# Mutating a nanobody against a Chlorella DUF4219 protein

The starting design is a 122-residue nanobody whose three binding loops (CDRs) and framework all meet the target, a DUF4219 domain-containing protein from Chlorella variabilis. Every structure and binding outcome here is computed by a model, and none is measured.

Target sequence: MTTDGTSGISVERLDWNNYPAWAANMKFFLTTKKCWHMVIHTEPAANAEDRKADELALSYIGLCVKPVHQPTILRCTTSNQAWTTLQETFAAKTFARKLQLRRDLNSLKMC

Starting nanobody: QVQLVESGGGSAQPGGSLRLSCAVSGSISNLYSMGWFRQAPGKQRELVARIYKEFGYINYADSVKGRFTISRDNGWNTVYLQSNSLKPEDSAVYYCNVALPIGPYGRLRNYWGQGTQVTVSS

Here is the predicted structure of the unmutated complex.
């Protein structure tokens, strides 16, 4: 992420091998932007301030993933949905994701 | 195990007041937030007010801002909702909520009370 106009804060973009570090740094980053509370809660925004915070958090999350993962974020309507989706995809399943792609490729070969 | 017990619900006239209380028992040393939600018939449960442990930040739904006040005791064993200037649209089951983090990655475990009915007559 480019830090133009900010105090040098940056978060490496999310990919398959950096989720723990990415999640920790992204939580800190979103906290400095005052929108972390919308990421962690599942209920809809109850006021205009929270709606803006949610939109901002979703945008930051989308900008902080590698382009190949951006379609997943674009399908989300809230930052909590995006965060939860990324956690389910990357946290406990980083190597399982790679193995699943190998199995899918092998299945096509055998057909 | 966290248990929540609401009290203070009941009937009120328009313009009246009710004070809801929620007694919290169990292990909450890692408390993230306490709050009040409500659900009217045919509607989704919605946030009314929340207070965060960190910095004491308070968040209200637009529909209750200026009329309702959330508070808690010093020990975080009780959370209150002072509900003033009640309107018929405030009629709902009110639920107490406590949220605790699960792990370091932004997941919350939510605990809910049984709910207390608030009815504002027309």
């Amino acid at each position: 992420m480019t830090t133009d106009g900010t105090s040098g804060i940056s978060v490496e973009r999310l990919d398959w091998n950096n989720y723990p570090a990415w999640a920790a740094n992204m939580k800190f980053f979103l906290t400095t932007k005052k929108c972390w509370h919308m990421v962690i809660h599942t209920e809809p925004a109850a006021n205009a301030e929270d709606r803006k915070a949610d939109e901002l958090a979703l945008s930051y999350i989308g900008l902080c993933v590698k382009p190949v993962h951006q379609p997943t974020i674009l399908r989300c309507t809230t930052s909590n949905q995006a965060w939860t989706t990324l956690q389910e995809t990357f946290a406990a399943k980083t190597f399982a994701r790679k193995l699943q792609l190998r199995r899918d490729l092998n299945s096509l070969k055998m057909c | 195990q966290v248990q929540l017990v609401e009290s203070g619900g009941g009937s009120a006239q328009p313009g009246g007041s009710l004070r809801l209380s929620c007694a919290v028992s169990g292990s909450i040393s890692n408390l993230y937030s306490m709050g009040w939600f409500r659900q009217a018939p045919g509607k989704q449960r919605e946030l009314v007010a929340r207070i965060y442990k960190e910095f004491g930040y308070i968040n209200y739904a637009d529909s209750v801002k200026g009329r309702f006040t959330i508070s808690r005791d010093n020990g975080w064993n009780t959370v209150y909702l002072q509900s003033n200037s009640l309107k018929p649209e405030d009629s709902a089951v009110y639920y107490c909520n406590v949220a605790l983090p699960i792990g370091p990655y932004g997941r919350l475990r939510n605990y809910w009370g049984q709910g207390t009915q608030v009815t504002v007559s027309s």

Numbering runs sequentially along each chain, without an antibody scheme. The binder's CDR1 and CDR2 gather around target His37, Ile40 and His41, while its framework follows a target loop through Glu43, Ala46 and Asn47. CDR3 reaches helical surfaces bearing target Tyr19, Pro20, Ala23, Trp83 and Gln87.

Each design mutates the best binder so far, the incumbent, and is compared with it.

## 1. Is the binder predicted to bind better with leucine 108 to tryptophan?

Binder Leu108, in CDR3, rests against target Ile40. The prediction is no, far worse, and the starting design stays. The model finds no reliable pose, perhaps because the large, rigid indole fits poorly where leucine sits.

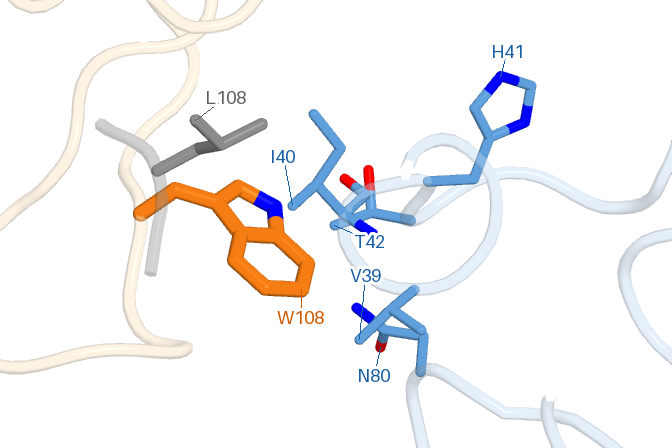
Leucine 108 to tryptophan near target Ile40 and His41, with the old side chain gray, the new one orange and target residues blue. Each close-up shows one of several predicted models, with close polar atoms joined by dashes; a bond that most other predictions lack is treated as absent in the text.

## 2. Is arginine 107 to threonine a predicted upgrade?

Binder Arg107, in CDR3, lies against target Gln87. The mutation is a sideways move in the model and is not kept. Threonine only grazes Gln87, and binder Tyr105 loses its backbone hydrogen bond to that residue, so these contacts seem to contribute little.

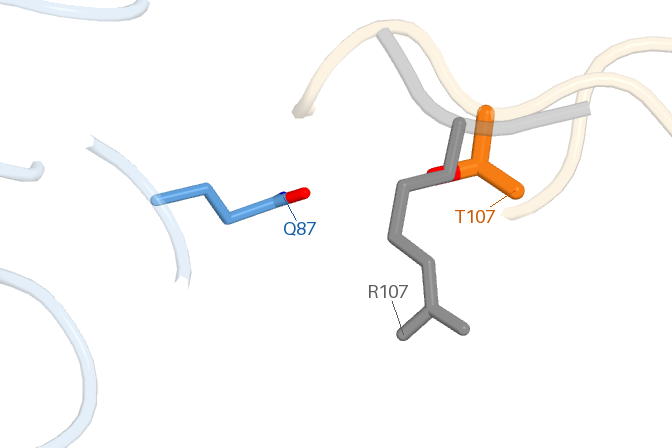
Arginine 107 to threonine beside target Gln87.

## 3. Predicted gain, loss or no change from tyrosine 32 to phenylalanine with arginine 107 to isoleucine?

Binder Tyr32, in CDR1, contacts target Ile40 and His41, while Arg107 meets target Gln87. The pair brings a large predicted loss, with no dependable pose, and is dropped. Threonine's acceptance at 107 casts some suspicion on the missing tyrosine hydroxyl, but neither mutation is tested alone.

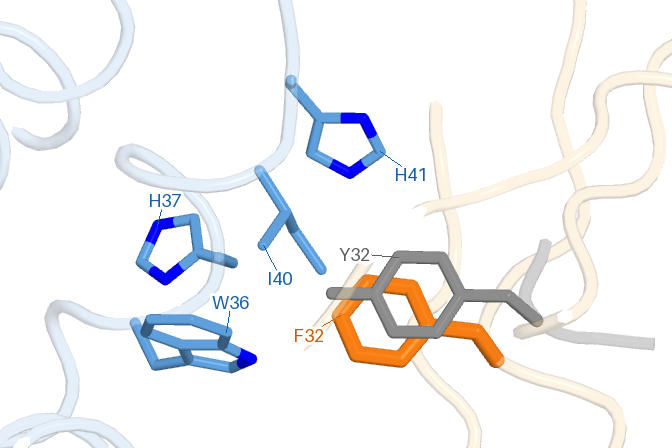
Tyrosine 32 to phenylalanine among target Trp36, His37, Ile40 and His41.

## 4. Good or bad for predicted binding: tyrosine 52 to tryptophan with glycine 106 to alanine?

Binder Tyr52, in CDR2, touches target His37 and His41 and hydrogen-bonds to the latter. Gly106, in CDR3, skims target Trp36, Ile40 and Trp83. The computed verdict is very bad, and the incumbent stays. No convincing complex emerges. Tryptophan may crowd the histidines or alanine may alter the loop, and the pairing leaves the cause open.

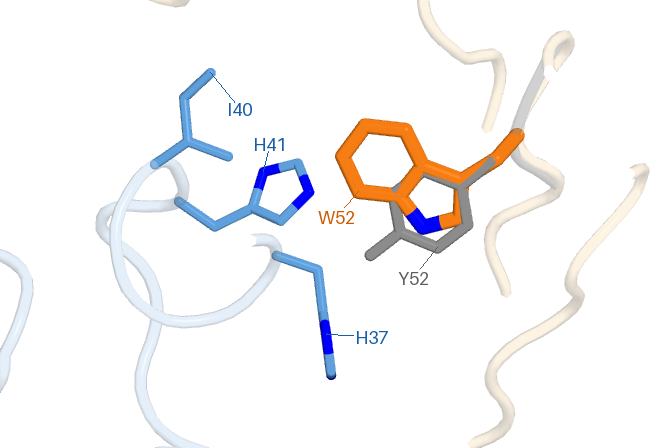
Tyrosine 52 to tryptophan, overlaid on the earlier pose, near target His37, Ile40 and His41.

## 5. Would ordering asparagine 59 to serine give me a better predicted binder?

Binder Asn59, in CDR2, hydrogen-bonds to target Asn47 and Asp50. The model says yes, a better binder, and it becomes the incumbent.

Serine keeps both bonds with a shorter side chain, which may let CDR2 settle closer. Binder Tyr57 now touches target His37 and hydrogen-bonds to Asp50, and binder Leu108 reaches target His41. Two hydrogen bonds disappear, from binder Tyr52 to target His41 and from binder Asp62 to the backbone of target Ala48.

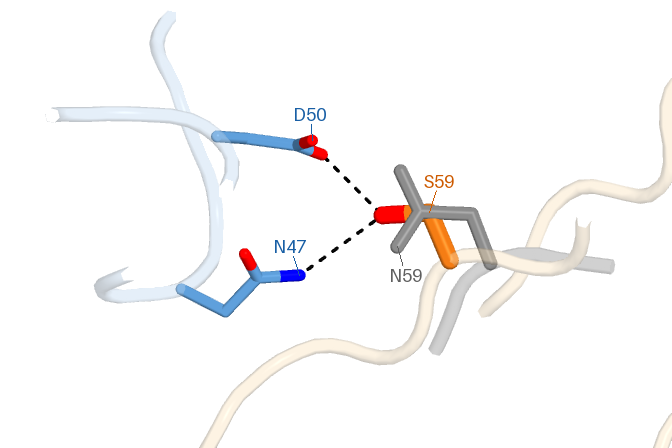
Asparagine 59 to serine beside target Asn47 and Asp50.

## 6. Is binding predicted to improve with arginine 50 to valine and glycine 106 to threonine?

Binder Arg50, in CDR2, leans on target His41 and forms a salt bridge with Glu43. Gly106 lightly touches target Trp36, Ile40 and Trp83. No, predicted binding is far worse, and both mutations are discarded. The model cannot place the binder with confidence. Valine cannot make the salt bridge, a plausible cause, though threonine may contribute.

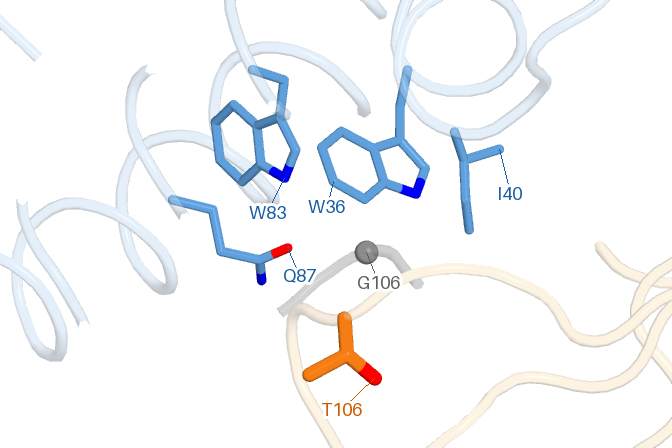
Glycine 106 to threonine, overlaid on the earlier pose, near target Trp36, Ile40, Trp83 and Gln87.

## 7. Is serine 59 to glutamate a predicted upgrade over the incumbent?

Binder Ser59 hydrogen-bonds to target Asn47 and Asp50. The model calls this a steep downgrade, so serine stays. No trustworthy pose forms, probably because glutamate brings extra length and a negative charge next to the acidic Asp50.

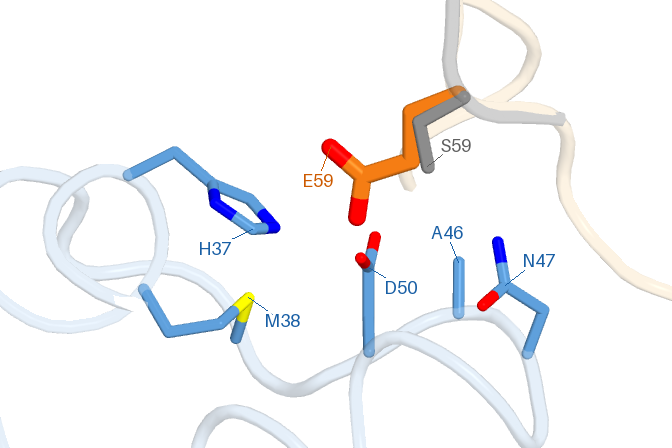
Serine 59 to glutamate, overlaid on the earlier pose, near target Asn47 and Asp50.

## 8. Predicted gain, loss or no change from arginine 50 to valine alone?

Binder Arg50 contacts target His41 and pairs with Glu43. The result is a large computed loss, and arginine stays.

Valine makes no steady target contact. Binder Asp62 regains its bond to target Ala48, but binder Tyr32, Tyr105 and Arg107 lose touch with target His41, Pro20 and Gln87, respectively. Arginine's reach and charge appear to anchor the wider interface, and its removal could by itself account for design 6.

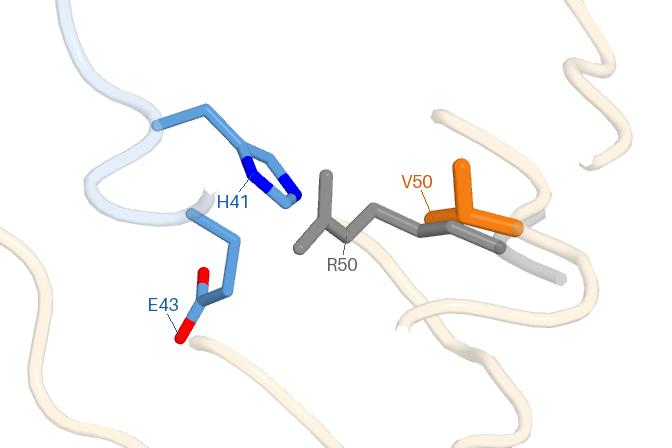
Arginine 50 to valine beside target His41 and Glu43.

## 9. Good or bad for predicted binding: tyrosine 52 to histidine?

In the incumbent, binder Tyr52 touches target His37 and His41 without a hydrogen bond. The mutation is good in the model and is carried forward.

Histidine stays against His37 and restores a hydrogen bond to His41, although binder Ser59 loses its bond to target Asn47. The smaller ring, whose nitrogens can donate or accept hydrogen bonds, probably suits this polar spot better.

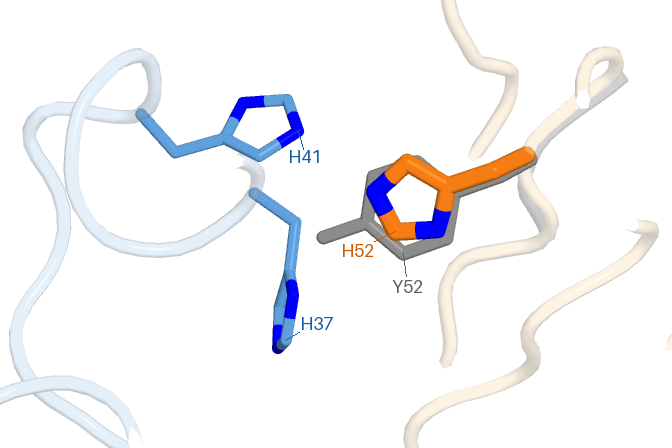
Tyrosine 52 to histidine beside target His37 and His41.

## 10. Would ordering serine 33 to asparagine with phenylalanine 55 to glutamate give me a better predicted binder?

Binder Ser33, in CDR1, brushes target His41, and Phe55, in CDR2, rests on target Thr31. No, the model expects a worse binder, and the incumbent holds.

Asparagine gains a hydrogen bond to His41, but binder Leu108 loses contact with that residue. Glutamate only skims target Thr31, Trp36 and His37. The lost packing may outweigh the new bond, though the two mutations cannot be separated here.

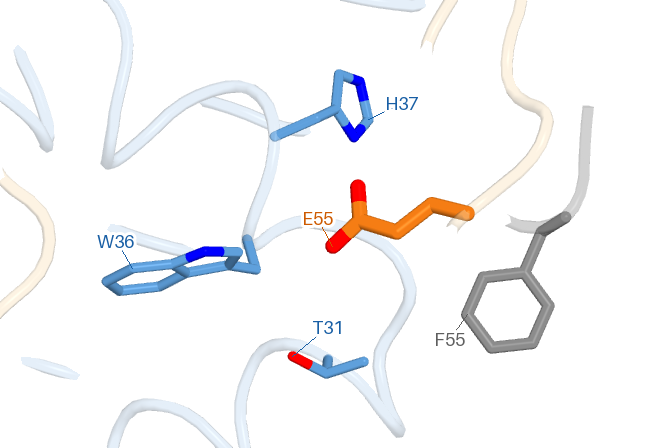
Phenylalanine 55 to glutamate near target Thr31, Trp36 and His37.

## 11. Is the binder predicted to bind better with arginine 50 to glycine?

Binder Arg50 now hydrogen-bonds to target His41 as well as lying against it and pairing with Glu43. The prediction is no, far worse, and glycine is rejected. No credible pose remains, presumably because glycine, like valine, can replace none of these interactions.

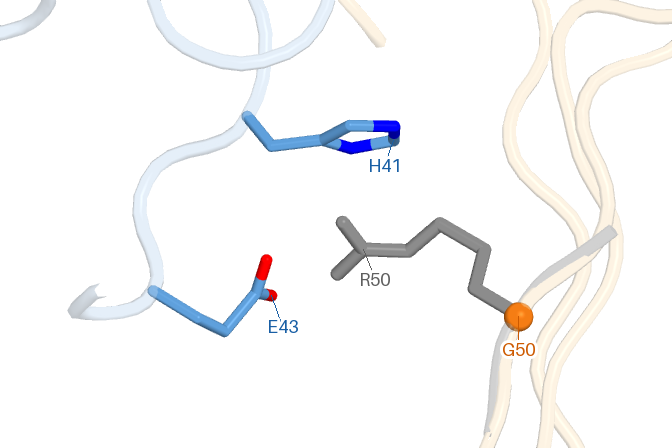
Arginine 50 to glycine, overlaid on the earlier pose, near target His41 and Glu43.

## 12. Is leucine 108 to phenylalanine a predicted upgrade?

Binder Leu108 sits against target Ile40 and His41. This is a major downgrade in the model, so leucine stays. Phenylalanine keeps only Ile40, and binder Tyr32 loses contact with target Trp36 and His41. The flat ring seems to disturb the packing around it.

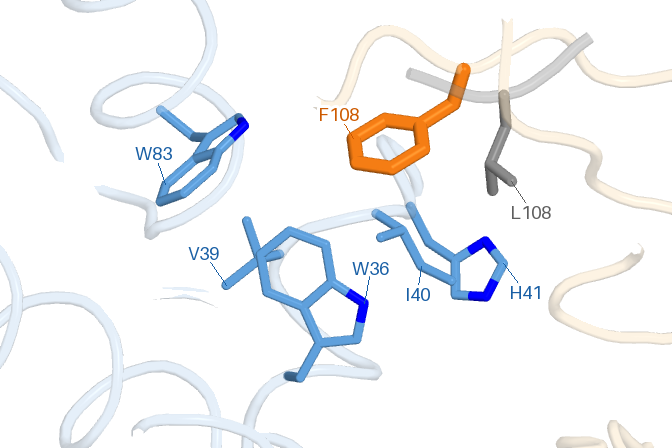
Leucine 108 to phenylalanine among target Trp36, Ile40, His41 and Trp83.

## 13. Predicted gain, loss or no change from leucine 108 to tryptophan in the present incumbent?

Binder Leu108 still touches target Ile40 and His41, now in a design carrying Ser59 and His52. The model again gives a large loss, and the mutation is dropped.

Tryptophan contacts target Trp36, Val39, Ile40, Trp83 and Thr84 and hydrogen-bonds to the Ile40 backbone. Binder Glu54 also gains a salt bridge with target Lys27. Yet positions 108 and 32 both lose target His41, as with phenylalanine, and binder Leu47 and Tyr105 lose target Ala46 and Ala23. The new contacts apparently cannot make up for the disturbed fit.

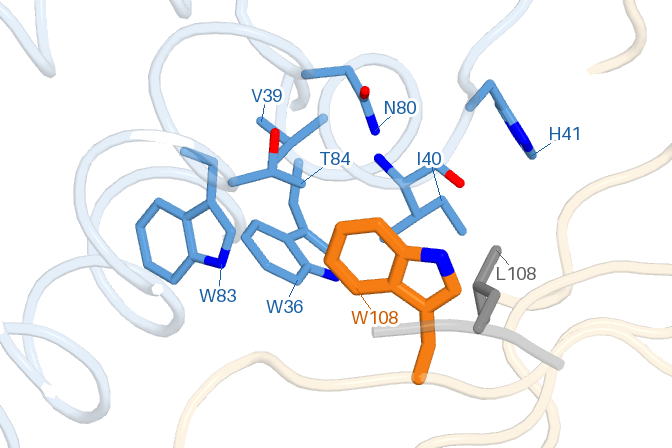
Leucine 108 to tryptophan among target Trp36, Val39, Ile40, His41, Trp83 and Thr84.

## 14. Good or bad for predicted binding: tyrosine 105 to phenylalanine?

Binder Tyr105, in CDR3, covers target Pro20 and Ala23, with a backbone hydrogen bond to Trp83. The change is neither good nor bad in the model and is not adopted. Phenylalanine keeps these contacts and adds a backbone bond to target Gln87, suggesting the hydroxyl is dispensable.

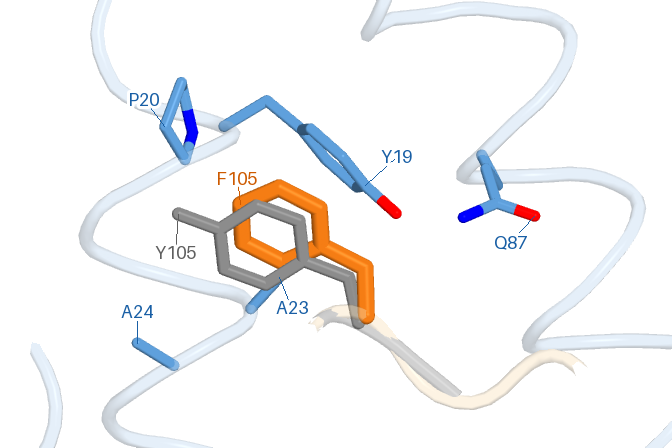
Tyrosine 105 to phenylalanine near target Tyr19, Pro20, Ala23 and Gln87.

## 15. Would ordering serine 59 to arginine give me a better predicted binder?

Binder Ser59 hydrogen-bonds to target Asp50. No, the model expects a much worse binder, with no reliable pose, and serine remains. Arginine's charge complements Asp50, yet it fares as poorly as glutamate, which points to a limit on size.

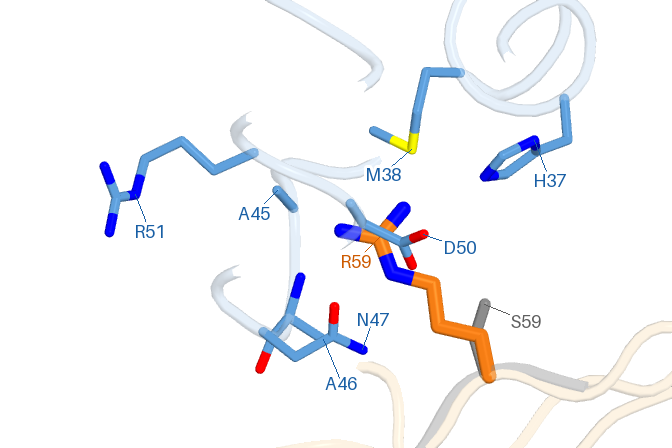
Serine 59 to arginine, overlaid on the earlier pose, near target Asn47, Asp50 and Arg51.

## 16. Is binding predicted to improve with tyrosine 105 to valine and glycine 106 to phenylalanine?

Binder Tyr105 contacts target Pro20, Ala23 and Trp83, while Gly106 grazes target Trp36, Ile40 and Trp83. No, predicted binding is about the same, and the incumbent stays.

Valine makes just a backbone hydrogen bond to target Gln87, while phenylalanine spreads across target Ala23, Ala24, Lys27, Trp36 and Trp83. One ring may be standing in for the other, and position 106 evidently need not be glycine.

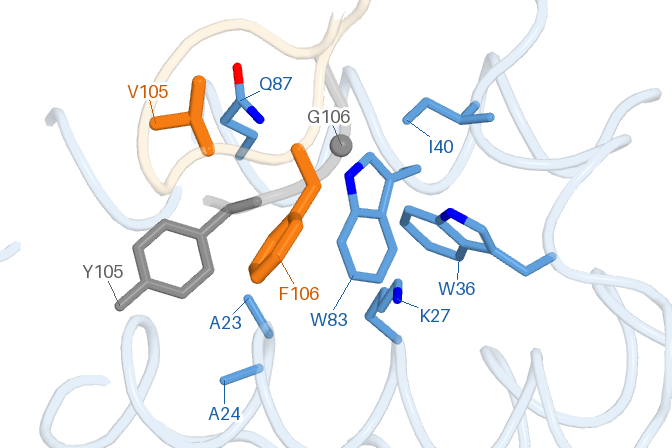
Tyrosine 105 to valine and glycine 106 to phenylalanine near target Ala23, Lys27, Trp36, Trp83 and Gln87.

## 17. Is serine 59 to arginine with glycine 106 to tyrosine a predicted upgrade?

Binder Ser59 bonds to target Asp50, and Gly106 sits lightly against target Trp36, Ile40 and Trp83. The pair is a severe computed downgrade, with no dependable pose, and is set aside. Arginine 59 does comparable harm alone, so this says little about tyrosine 106.

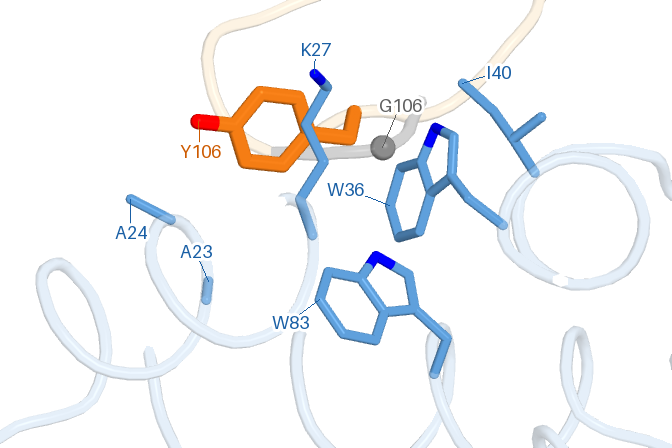
Glycine 106 to tyrosine near target Ala23, Lys27, Trp36 and Trp83.

## 18. Predicted gain, loss or no change from arginine 50 to leucine with tyrosine 57 to leucine?

Binder Arg50 engages target His41 and Glu43, while Tyr57, also in CDR2, touches target His37 and hydrogen-bonds to Asp50. The model gives a heavy loss and no convincing complex, so neither is kept. Leucine side chains cannot make these polar interactions. Earlier results suggest that losing Arg50 suffices, leaving Tyr57's importance uncertain.

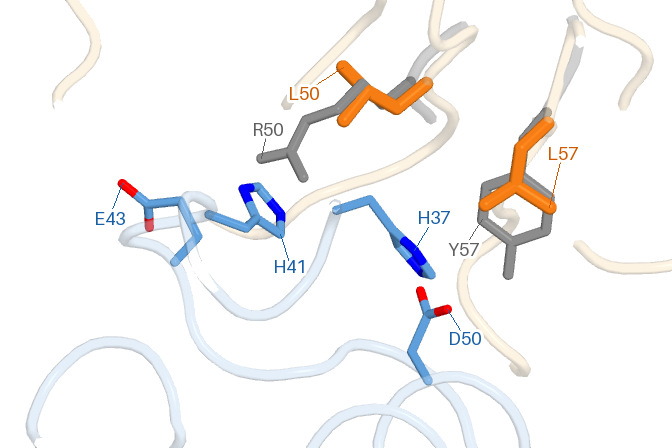
Arginine 50 and tyrosine 57, each to leucine, near target His37, His41, Glu43 and Asp50.

## 19. Good or bad for predicted binding: phenylalanine 55 to glutamate with proline 101 to aspartate?

Binder Phe55 rests on target Thr31, and Pro101, in CDR3, has no steady target contact. The pair is good in the model and becomes the incumbent.

Aspartate forms a salt bridge with target Lys27, while glutamate again only brushes target Thr31, Trp36 and His37. Binder Ser33 gains a hydrogen bond to target His41, Ser59 regains target Asn47, and Tyr57 settles against target Asp50, though Arg107 leaves target Gln87. The salt bridge is a plausible source of the gain, but neither mutation is tested alone.

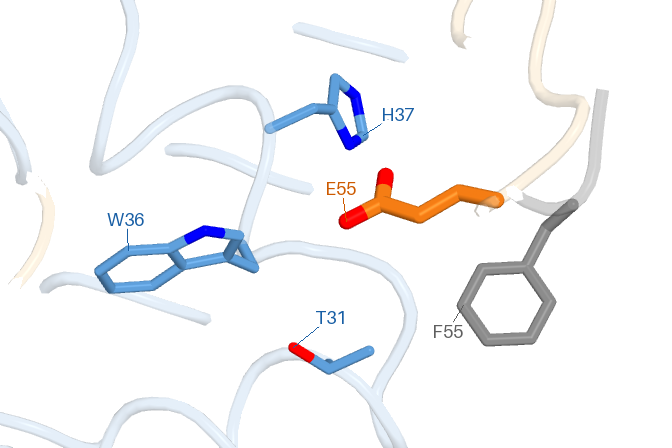
Phenylalanine 55 to glutamate beside target Thr31, Trp36 and His37.

## Which design comes out best?

Design 19 does, with a confidently modelled interface and far better predicted binding than the start. It carries tyrosine 52 to histidine, phenylalanine 55 to glutamate, asparagine 59 to serine and proline 101 to aspartate.

Final nanobody: QVQLVESGGGSAQPGGSLRLSCAVSGSISNLYSMGWFRQAPGKQRELVARIHKEEGYISYADSVKGRFTISRDNGWNTVYLQSNSLKPEDSAVYYCNVALDIGPYGRLRNYWGQGTQVTVSS

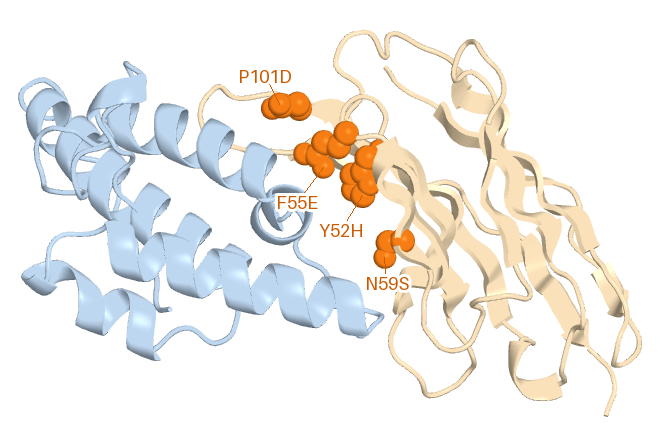
The final complex, with the target pale blue, the binder pale orange and side chains that differ from the start as orange spheres.

## What does this target want from a binder?

The predictions favor a close fit around target His41 and its neighbors. On the binder, that means arginine at 50 to pair with target Glu43, histidine at 52 to hydrogen-bond to His41, and leucine at 108 against target Ile40 and His41, supported by Tyr32 and Ser33. Binder position 59 does best with a small polar serine facing target Asn47 and Asp50, with Tyr57 alongside.

Farther out, the favored design sets binder Asp101 against target Lys27, an advantage seen only together with Glu55. Its framework adds salt bridges from Asp62 to target Arg51 and from Lys65 to target Glu49. Binder positions 105 to 107 accept some variation without predicted gain.

The predictions argue against short or nonpolar replacements at binder position 50, long side chains of either charge at 59, and aromatic rings at 108, even when they add contacts.